# Nanobody mutations against a Nitrospira cupin type-2 domain-containing protein

Target, a cupin type-2 domain-containing protein from Nitrospira (possibly one domain of it): MRDSVATFTEASPMAVFDVGAQLESVRLQDPAQAEKDRTVILLKTESLRLIFRSFSEGASLPTHKAPGPITVQVLDGQIEFTAGTRTTPVRKGEVLALESGVPHSVKALSDSAILITVAVRPESS

Starting nanobody (VHH): QVQLQESGGGVVGPGGSLRLACAFSGRTSRKWVMAWFRQTPGEERDFVAAIWWDDGSTSYGDFVEGRFTITRDNAKNTVNLQMNFLKPEDTADYYCAADRVPNFSEDMDYWGQGTQVTVSS

A model of the two together, with the target as the first chain:
């Protein structure tokens, strides 16, 4: 089931997301019938993206870059984060920050869930 | 508004090649990630390949295994997917997509209508 993607309007300039519910939803999935890797876009605006992602152990995101600085908060499990020549584990309760445009990849070292924030830079004219 | 239109799908034997094209139109003053996804009936769309319009850097899904190459043509406003060494498992509808932020999922901002690739013995 796909969740609605939030955005802002003049009437709704604030949104609250229950990330704990997203995490619980992943934990309660029937392994025989569930998607093991999910991406849920919680918020999508011109300047900000909020993304929940779950991983099965060994799953990965290929090398990519973002149009602004990012954070990666590990909600459960442990990931290996690679940026340039540096590779580091990031565990539950830790938050990684990365500067705009740095190529990076992610590999799950265990079943994991992360919250990604992208501060999207406006395009220069 | 961005509009995307795929072409180049068809039927080919195992080991064969096809070249897909995605023409885009509309004013895109933004840095875009252009991507290909594929879908078999009853399944979610799988990420195939992406290209960052600004610098031409690329990313591929694991199943590609060096067989596909995504390229861009700035003059023609097209993104191309060269598919070599095709296998029956590559049979799917192929979709072009665009977004400012890569998410490797079917939540991209813009989608084309799709083009069918069939690899038959």
């Amino acid at each position: 089931m796909r969740d609605s993607v939030a955005t802002f309007t003049e009437a709704s300039p604030m949104a609250v997301f229950d990330v704990g519910a997203q995490l619980e939803s992943v934990r309660l999935q029937d392994p025989a019938q569930a998607e093991k890797d999910r991406t849920v876009i919680l918020l999508k605006t011109e300047s900000l993206r909020l993304i929940f992602r779950s991983f099965s152990e060994g799953a990965s995101l290929p090398t990519h870059k973002a149009p602004g600085p990012i954070t990666v908060q590990v909600l459960d499990g442990q990931i290996e984060f690679t940026a340039g020549t540096r590779t580091t584990p990031v565990r539950k309760g830790e938050v990684l920050a990365l500067e705009s445009g740095v190529p990076h990849s992610v590999k799950a070292l265990s079943d994991s869930a992360i919250l990604i924030t992208v501060a999207v830079r406006p395009e220069s004219s | 508004q961005v509009q995307l239109q795929e072409s180049g799908g068809g039927v080919v034997g195992p080991g064969g090649s096809l070249r897909l094209a995605c023409a885009f139109s509309g004013r895109t003053s933004r840095k875009w990630v252009m991507a290909w996804f594929r879908q078999t009936p009853g399944e979610e769309r799988d990420f195939v390949a992406a290209i960052w319009w600004d610098d031409g850097s690329t990313s591929y899904g694991d199943f590609v295994e060096g067989r596909f190459t995504i390229t861009r043509d700035n003059a023609k406003n097209t993104v191309n997917l060269q598919m070599n060494f095709l296998k029956p498992e590559d049979t799917a509808d192929y979709y072009c997509a665009a977004d400012r932020v890569p998410n490797f999922s079917e939540d991209m901002d813009y989608w084309g209508q799709g083009t069918q690739v069939t690899v038959s013995s």

The site combines strand residues of the target, including T39, I41, K44, R49 and V118, with its P62–P67 loop and E123 near its C terminus. In the starting design, CDR1 reaches target E123, CDR2 meets target T63, H64 and K65, and CDR3 spans the strands and the loop. Numbering is sequential along each chain, with no antibody scheme applied.

All structures and binding outcomes here are computed, and none is measured. Each mutant is built on and compared with the working design, the best one up to that point.

## The rim of the interface

S57K with S105N is computed to be strongly unfavorable. In CDR2, S57 only grazes target K65, while the longer lysine reaches target P103. In CDR3, N105 keeps the serine's contact with target T39 and adds a hydrogen bond to it, but binder D107 loses its backbone hydrogen bond to target K44. A positive charge near target K65 may be costly, although the two mutations cannot be separated. The starting design remains the working design.

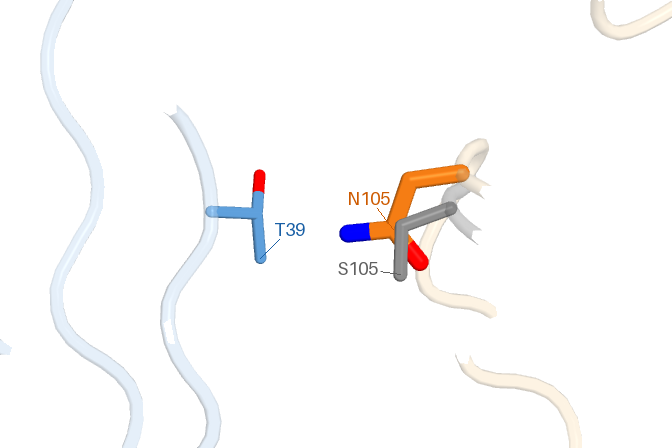
S105N beside target T39, with the old side chain in gray, the new one in orange and target residues in blue. Each close-up shows one of several predicted models, with close polar atoms joined by dashes; the text goes by what most predictions agree on, which may be fewer bonds.

With R30S and D107F, predicted binding is essentially unchanged. CDR1 position 30 loses its backbone hydrogen bond to target E123. D107, in CDR3, forms a salt bridge with target R2, a backbone hydrogen bond to target K44 and a contact with target I41, and phenylalanine keeps only the I41 contact. Binder D99 also loses its bridge to target K44. These polar contacts appear dispensable here, and neither mutation is kept.

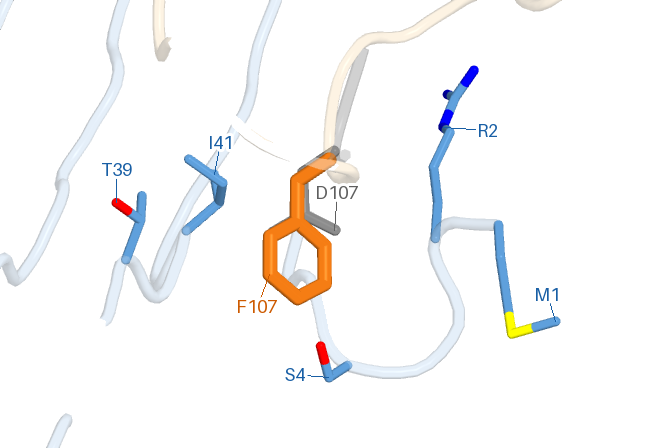
D107F with target R2, T39 and I41.

W52Y with N103D likewise leaves predicted binding about the same. In CDR2, W52 lies against target H64 and K65 and hydrogen-bonds to the K65 backbone. Tyrosine gives up H64 but preserves both interactions with K65. In CDR3, D103 rests on target I41 as the similarly sized asparagine does, and adds a backbone hydrogen bond to target R53. Both replacements are conservative in shape, which may explain the tolerance. The working design stays as it is.

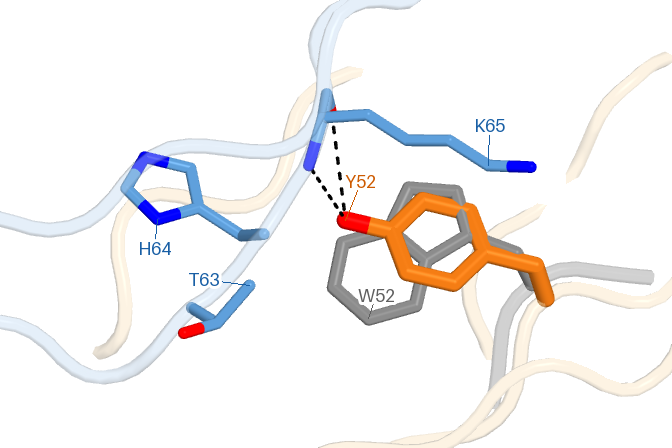
W52Y with target T63, H64 and K65.

## The middle of CDR3

The predicted effect of D99Y with N103W is strongly negative. Binder D99 pairs with target K44 and R49, and binder N103 sits against target I41. The mutant cannot be placed reliably on the target, so its contacts are unknown. Lost charge pairing, crowding by the large rings, or both could be responsible, and the pair is dropped.

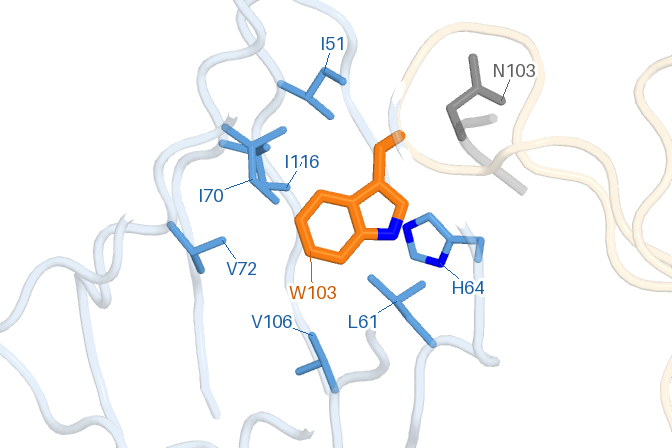
N103W with target residues including I51, L61, H64 and I116.

Predicted binding is sharply reduced by V101W with F104L. In the working design, V101 fits against target R49, P67 and V118, and F104 covers target P62 and H64. No dependable binding geometry emerges for the mutant. Tryptophan may be too large for the valine's space, and leucine lacks the flat face that phenylalanine offers to proline and histidine rings. Neither mutation is tested alone or retained.

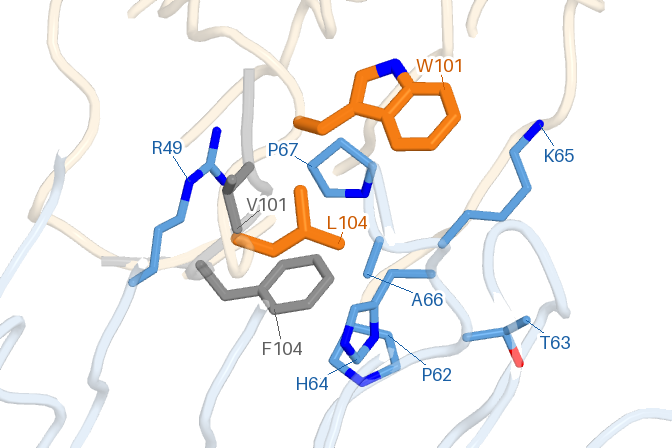
V101W and F104L with target R49, P62, H64 and P67.

## Around target K65, K44 and R49

W52N with D54K, both in CDR2, is computed to be unfavorable. W52 packs along target H64 and K65, and D54 forms a salt bridge with that lysine. Neither replacement holds a stable contact with the target. Asparagine probably offers too little surface where tyrosine suffices, and K54 brings a like charge toward target K65. The pair is discarded.

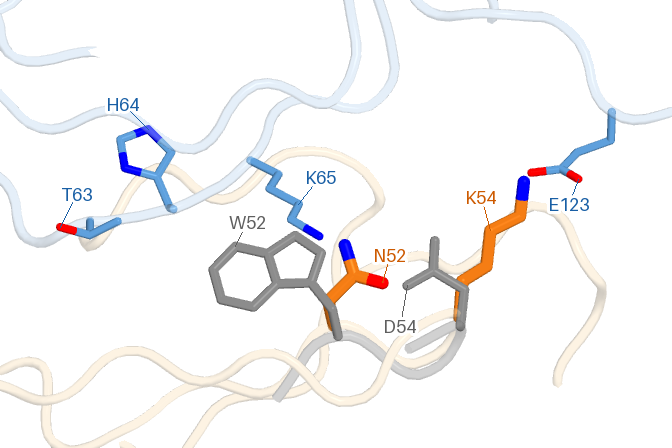
W52N and D54K with target T63, H64, K65 and E123.

D107F alone leaves predicted binding unchanged. The ring lies on target T39 and I41, while the aspartate's bridge to target R2 and backbone hydrogen bond to target K44 disappear, along with the bridge from binder D99 to target K44. Nonpolar packing may roughly offset the polar losses. The mutation is not adopted at this point.

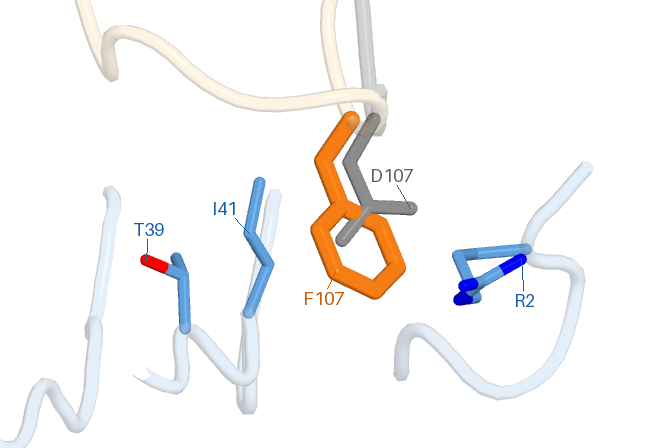
D107F with target R2, T39 and I41.

The predicted effect of D107N is also neutral. Asparagine retains the backbone hydrogen bond to target K44 but loses the bridge to target R2 and the contact with target I41. Taken with D107F, this suggests that binder position 107 does not need a negative charge. The working design keeps D107.

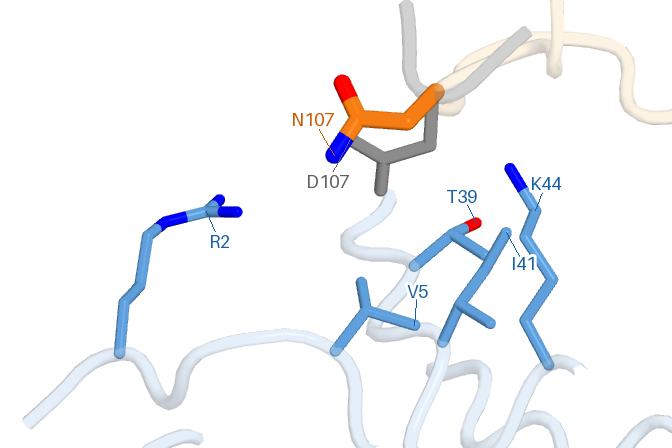
D107N with target R2, T39, I41 and K44.

D99S with R100L, in CDR3, greatly reduces predicted binding. D99 bridges to target K44 and R49, whereas R100 only brushes target R49, P67 and V120. The mutant has no reliable modelled position on the target. Serine is unlikely to crowd the site, so the missing carboxylate is a plausible cause, though R100L may contribute. Both are set aside.

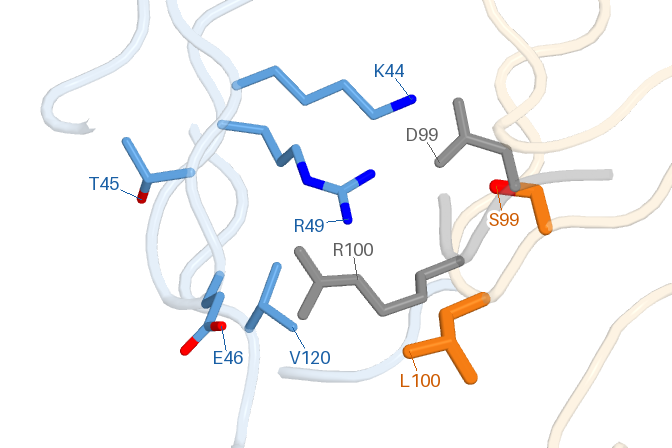
D99S and R100L with target K44, E46, R49 and V120.

S29K with D99Y is computed to be highly unfavorable. S29, in CDR1, makes only glancing contact with target E123, and the tyrosine removes the charge that binder D99 presents to target K44 and R49. Again the modelled complex is too uncertain to read, and the mutant is dropped. Every mutant lacking D99 fares this way, which points to a need for the aspartate, although each carries a second mutation.

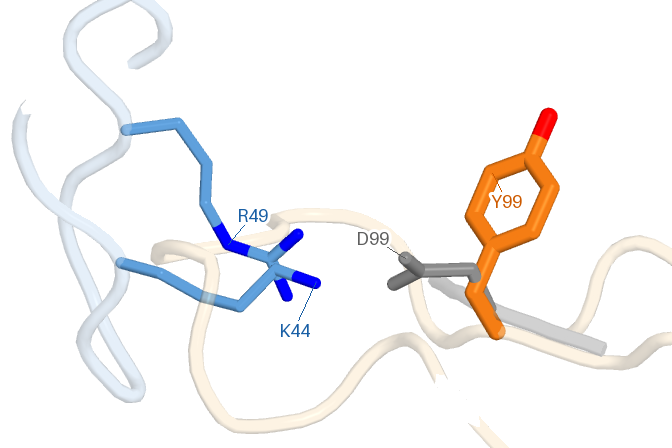
D99Y, laid onto the working design's pose, with target K44 and R49.

## Around target H64 and I41

With P102L, in CDR3, predicted binding is greatly improved. The proline rests against target H64, which the leucine hardly reaches. Elsewhere, binder W32 gains a hydrogen bond to target E123, W52 loses its hydrogen bond to the target K65 backbone, and V101 loses contact with target V118. These contacts do not explain so large a gain. One possibility is that removing proline's backbone constraint lets CDR3 settle into a better shape. This mutant becomes the working design.

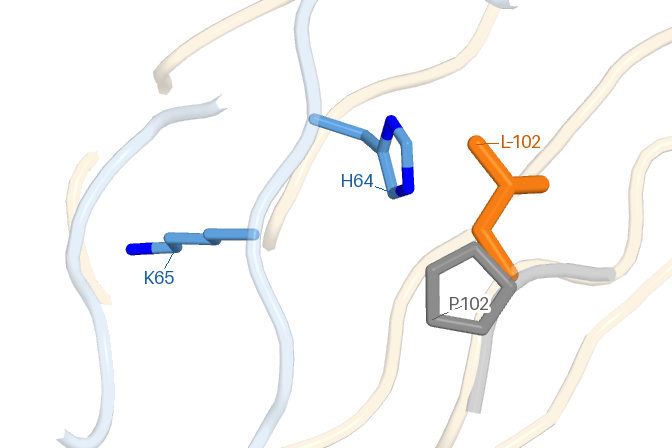
P102L with target H64 and K65.

Adding W52Y and D107F has a positive predicted effect. Y52 gives up the tryptophan's contact with target H64 but stays against target K65 and restores the hydrogen bond to its backbone. F107 keeps the aspartate's contact with target I41, a good partner for a nonpolar ring, and loses the backbone hydrogen bond to target K44. Binder V101 regains target V118, and framework D62 gains a hydrogen bond to target S60.

Both mutations appear earlier in neutral mutants, so the gain may depend on L102 or on their combination, and neither can be credited alone. Both join P102L in the working design.

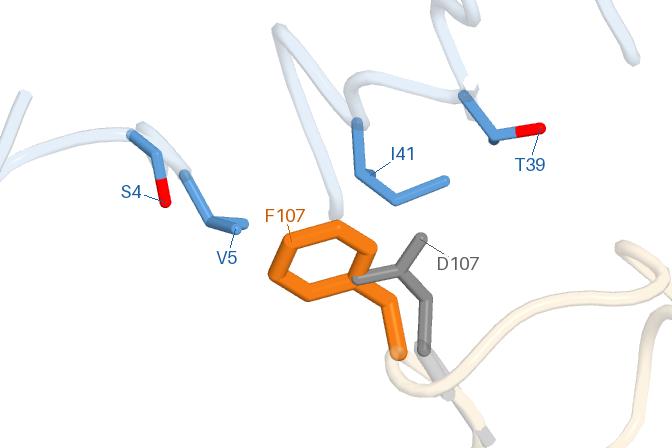
D107F with target S4, V5, T39 and I41.

## CDR1, CDR2 and the end of CDR3

R30S with K31S leaves predicted binding about where it is. In this background, CDR1 position 30 has no persistent target contact as either arginine or serine. K31 lies against target E123, and S31 hydrogen-bonds to it instead. One modest contact seems to substitute for another, and the pair is not carried forward.

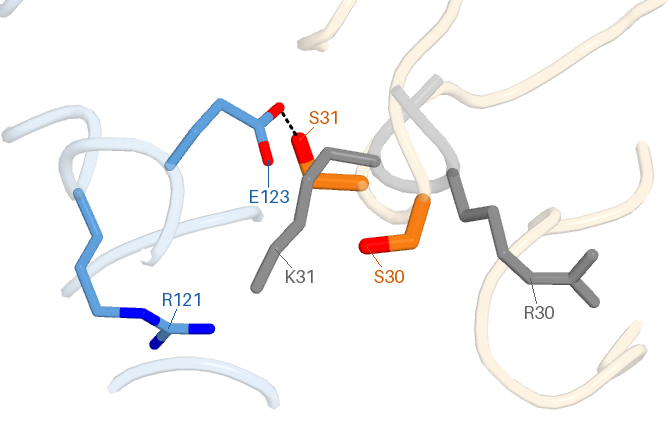
R30S and K31S with target R121 and E123.

D55W, in CDR2, is computed to be strongly unfavorable. The aspartate's salt bridge with target K65 gives way to packing against target K65 and G101, and the neighboring binder D54 loses its bridge to K65 too. Binder R100 gains a contact with target V120. The added packing apparently cannot replace the charge pairing around this lysine, so D55 stays.

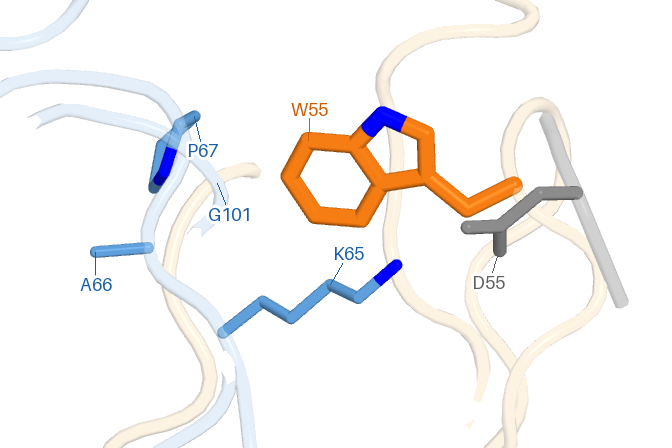
D55W with target K65, A66, P67 and G101.

For R30S alone, predicted binding is unchanged. Neither side chain engages the target consistently, which fits the neutral results of the other mutants containing it. The working design retains R30.

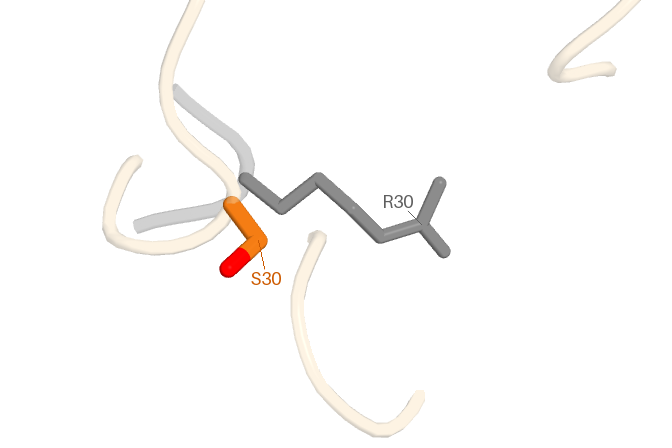
R30S, with no target residue near enough to be drawn.

The predicted effect of D109V is severely negative. In the working design, D109 at the end of CDR3 forms salt bridges with target K44 and R49. Valine cannot pair with either, and the mutant yields no trustworthy bound structure. This single mutation shows that the prediction depends on D109, probably through its charge, and the aspartate is kept.

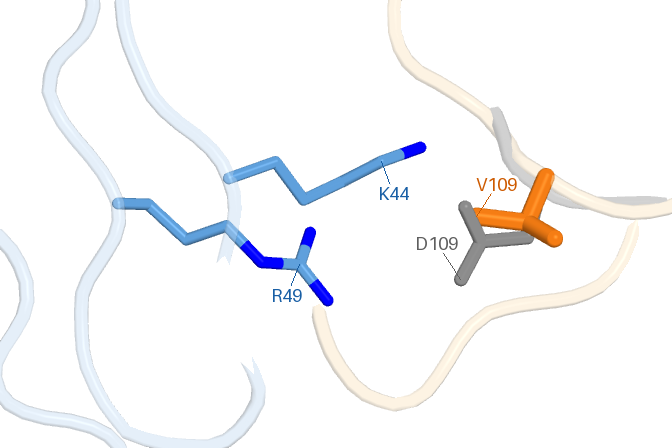
D109V, laid onto the working design's pose, with target K44 and R49.

S57Q makes no appreciable difference to predicted binding and is not kept. Where the CDR2 serine skims target K65, glutamine extends to target P103, as lysine does in the S57K/S105N mutant. Length alone therefore seems tolerated, and that earlier loss more likely reflects the lysine's charge or S105N, though the backgrounds differ.

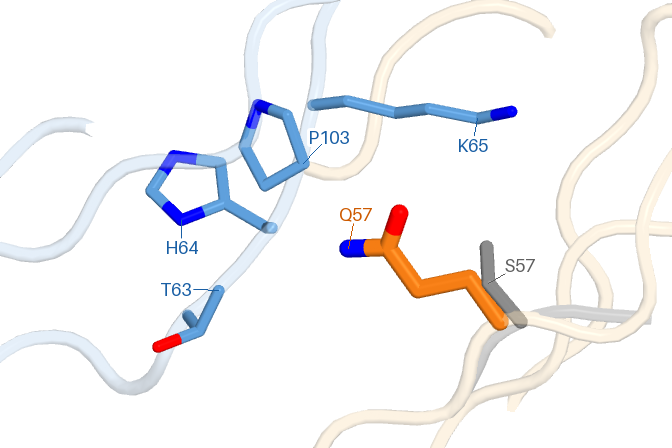
S57Q with target T63, H64, K65 and P103.

## The complete interface

The best design carries W52Y, P102L and D107F. Its predicted binding is greatly improved over the start, and its interface is modelled with confidence.

Final nanobody: QVQLQESGGGVVGPGGSLRLACAFSGRTSRKWVMAWFRQTPGEERDFVAAIYWDDGSTSYGDFVEGRFTITRDNAKNTVNLQMNFLKPEDTADYYCAADRVLNFSEFMDYWGQGTQVTVSS

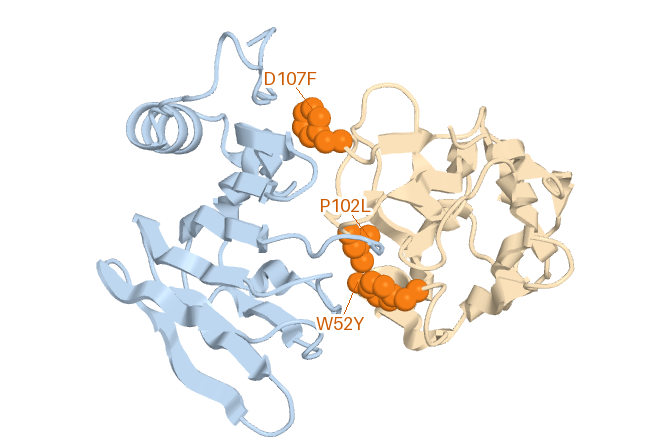
The final complex, with the target in pale blue, the binder in pale orange and side chains that differ from the start as orange spheres.

## What the target wants

The predictions favor acidic side chains facing the target's basic residues: binder D109 against target K44 and R49, D99 against R49, and D54 and D55 around K65. The evidence is most direct for D55 and D109, where single nonpolar replacements sharply reduce predicted binding.

Between these charged patches, the predictions favor a close fit. The best design places an aromatic Y52 along target K65, a compact V101 against target R49, P67 and V118, and the F104 ring over target L61, P62 and H64. Leucine is strongly preferred to proline at binder position 102, for reasons the contacts leave open. With L102 present, Y52 is favored together with F107, which lies on target I41.

Binder positions 30 and 31 accept serine, 57 accepts glutamine, and 107 needs no charge. The main thing to avoid is removing the acids that face target K44, R49 and K65. On the weaker evidence of paired mutations, the predictions also disfavor lysine near target K65, tryptophan at binder position 101 or 103, and loss of the aromatic ring at binder position 52 or 104.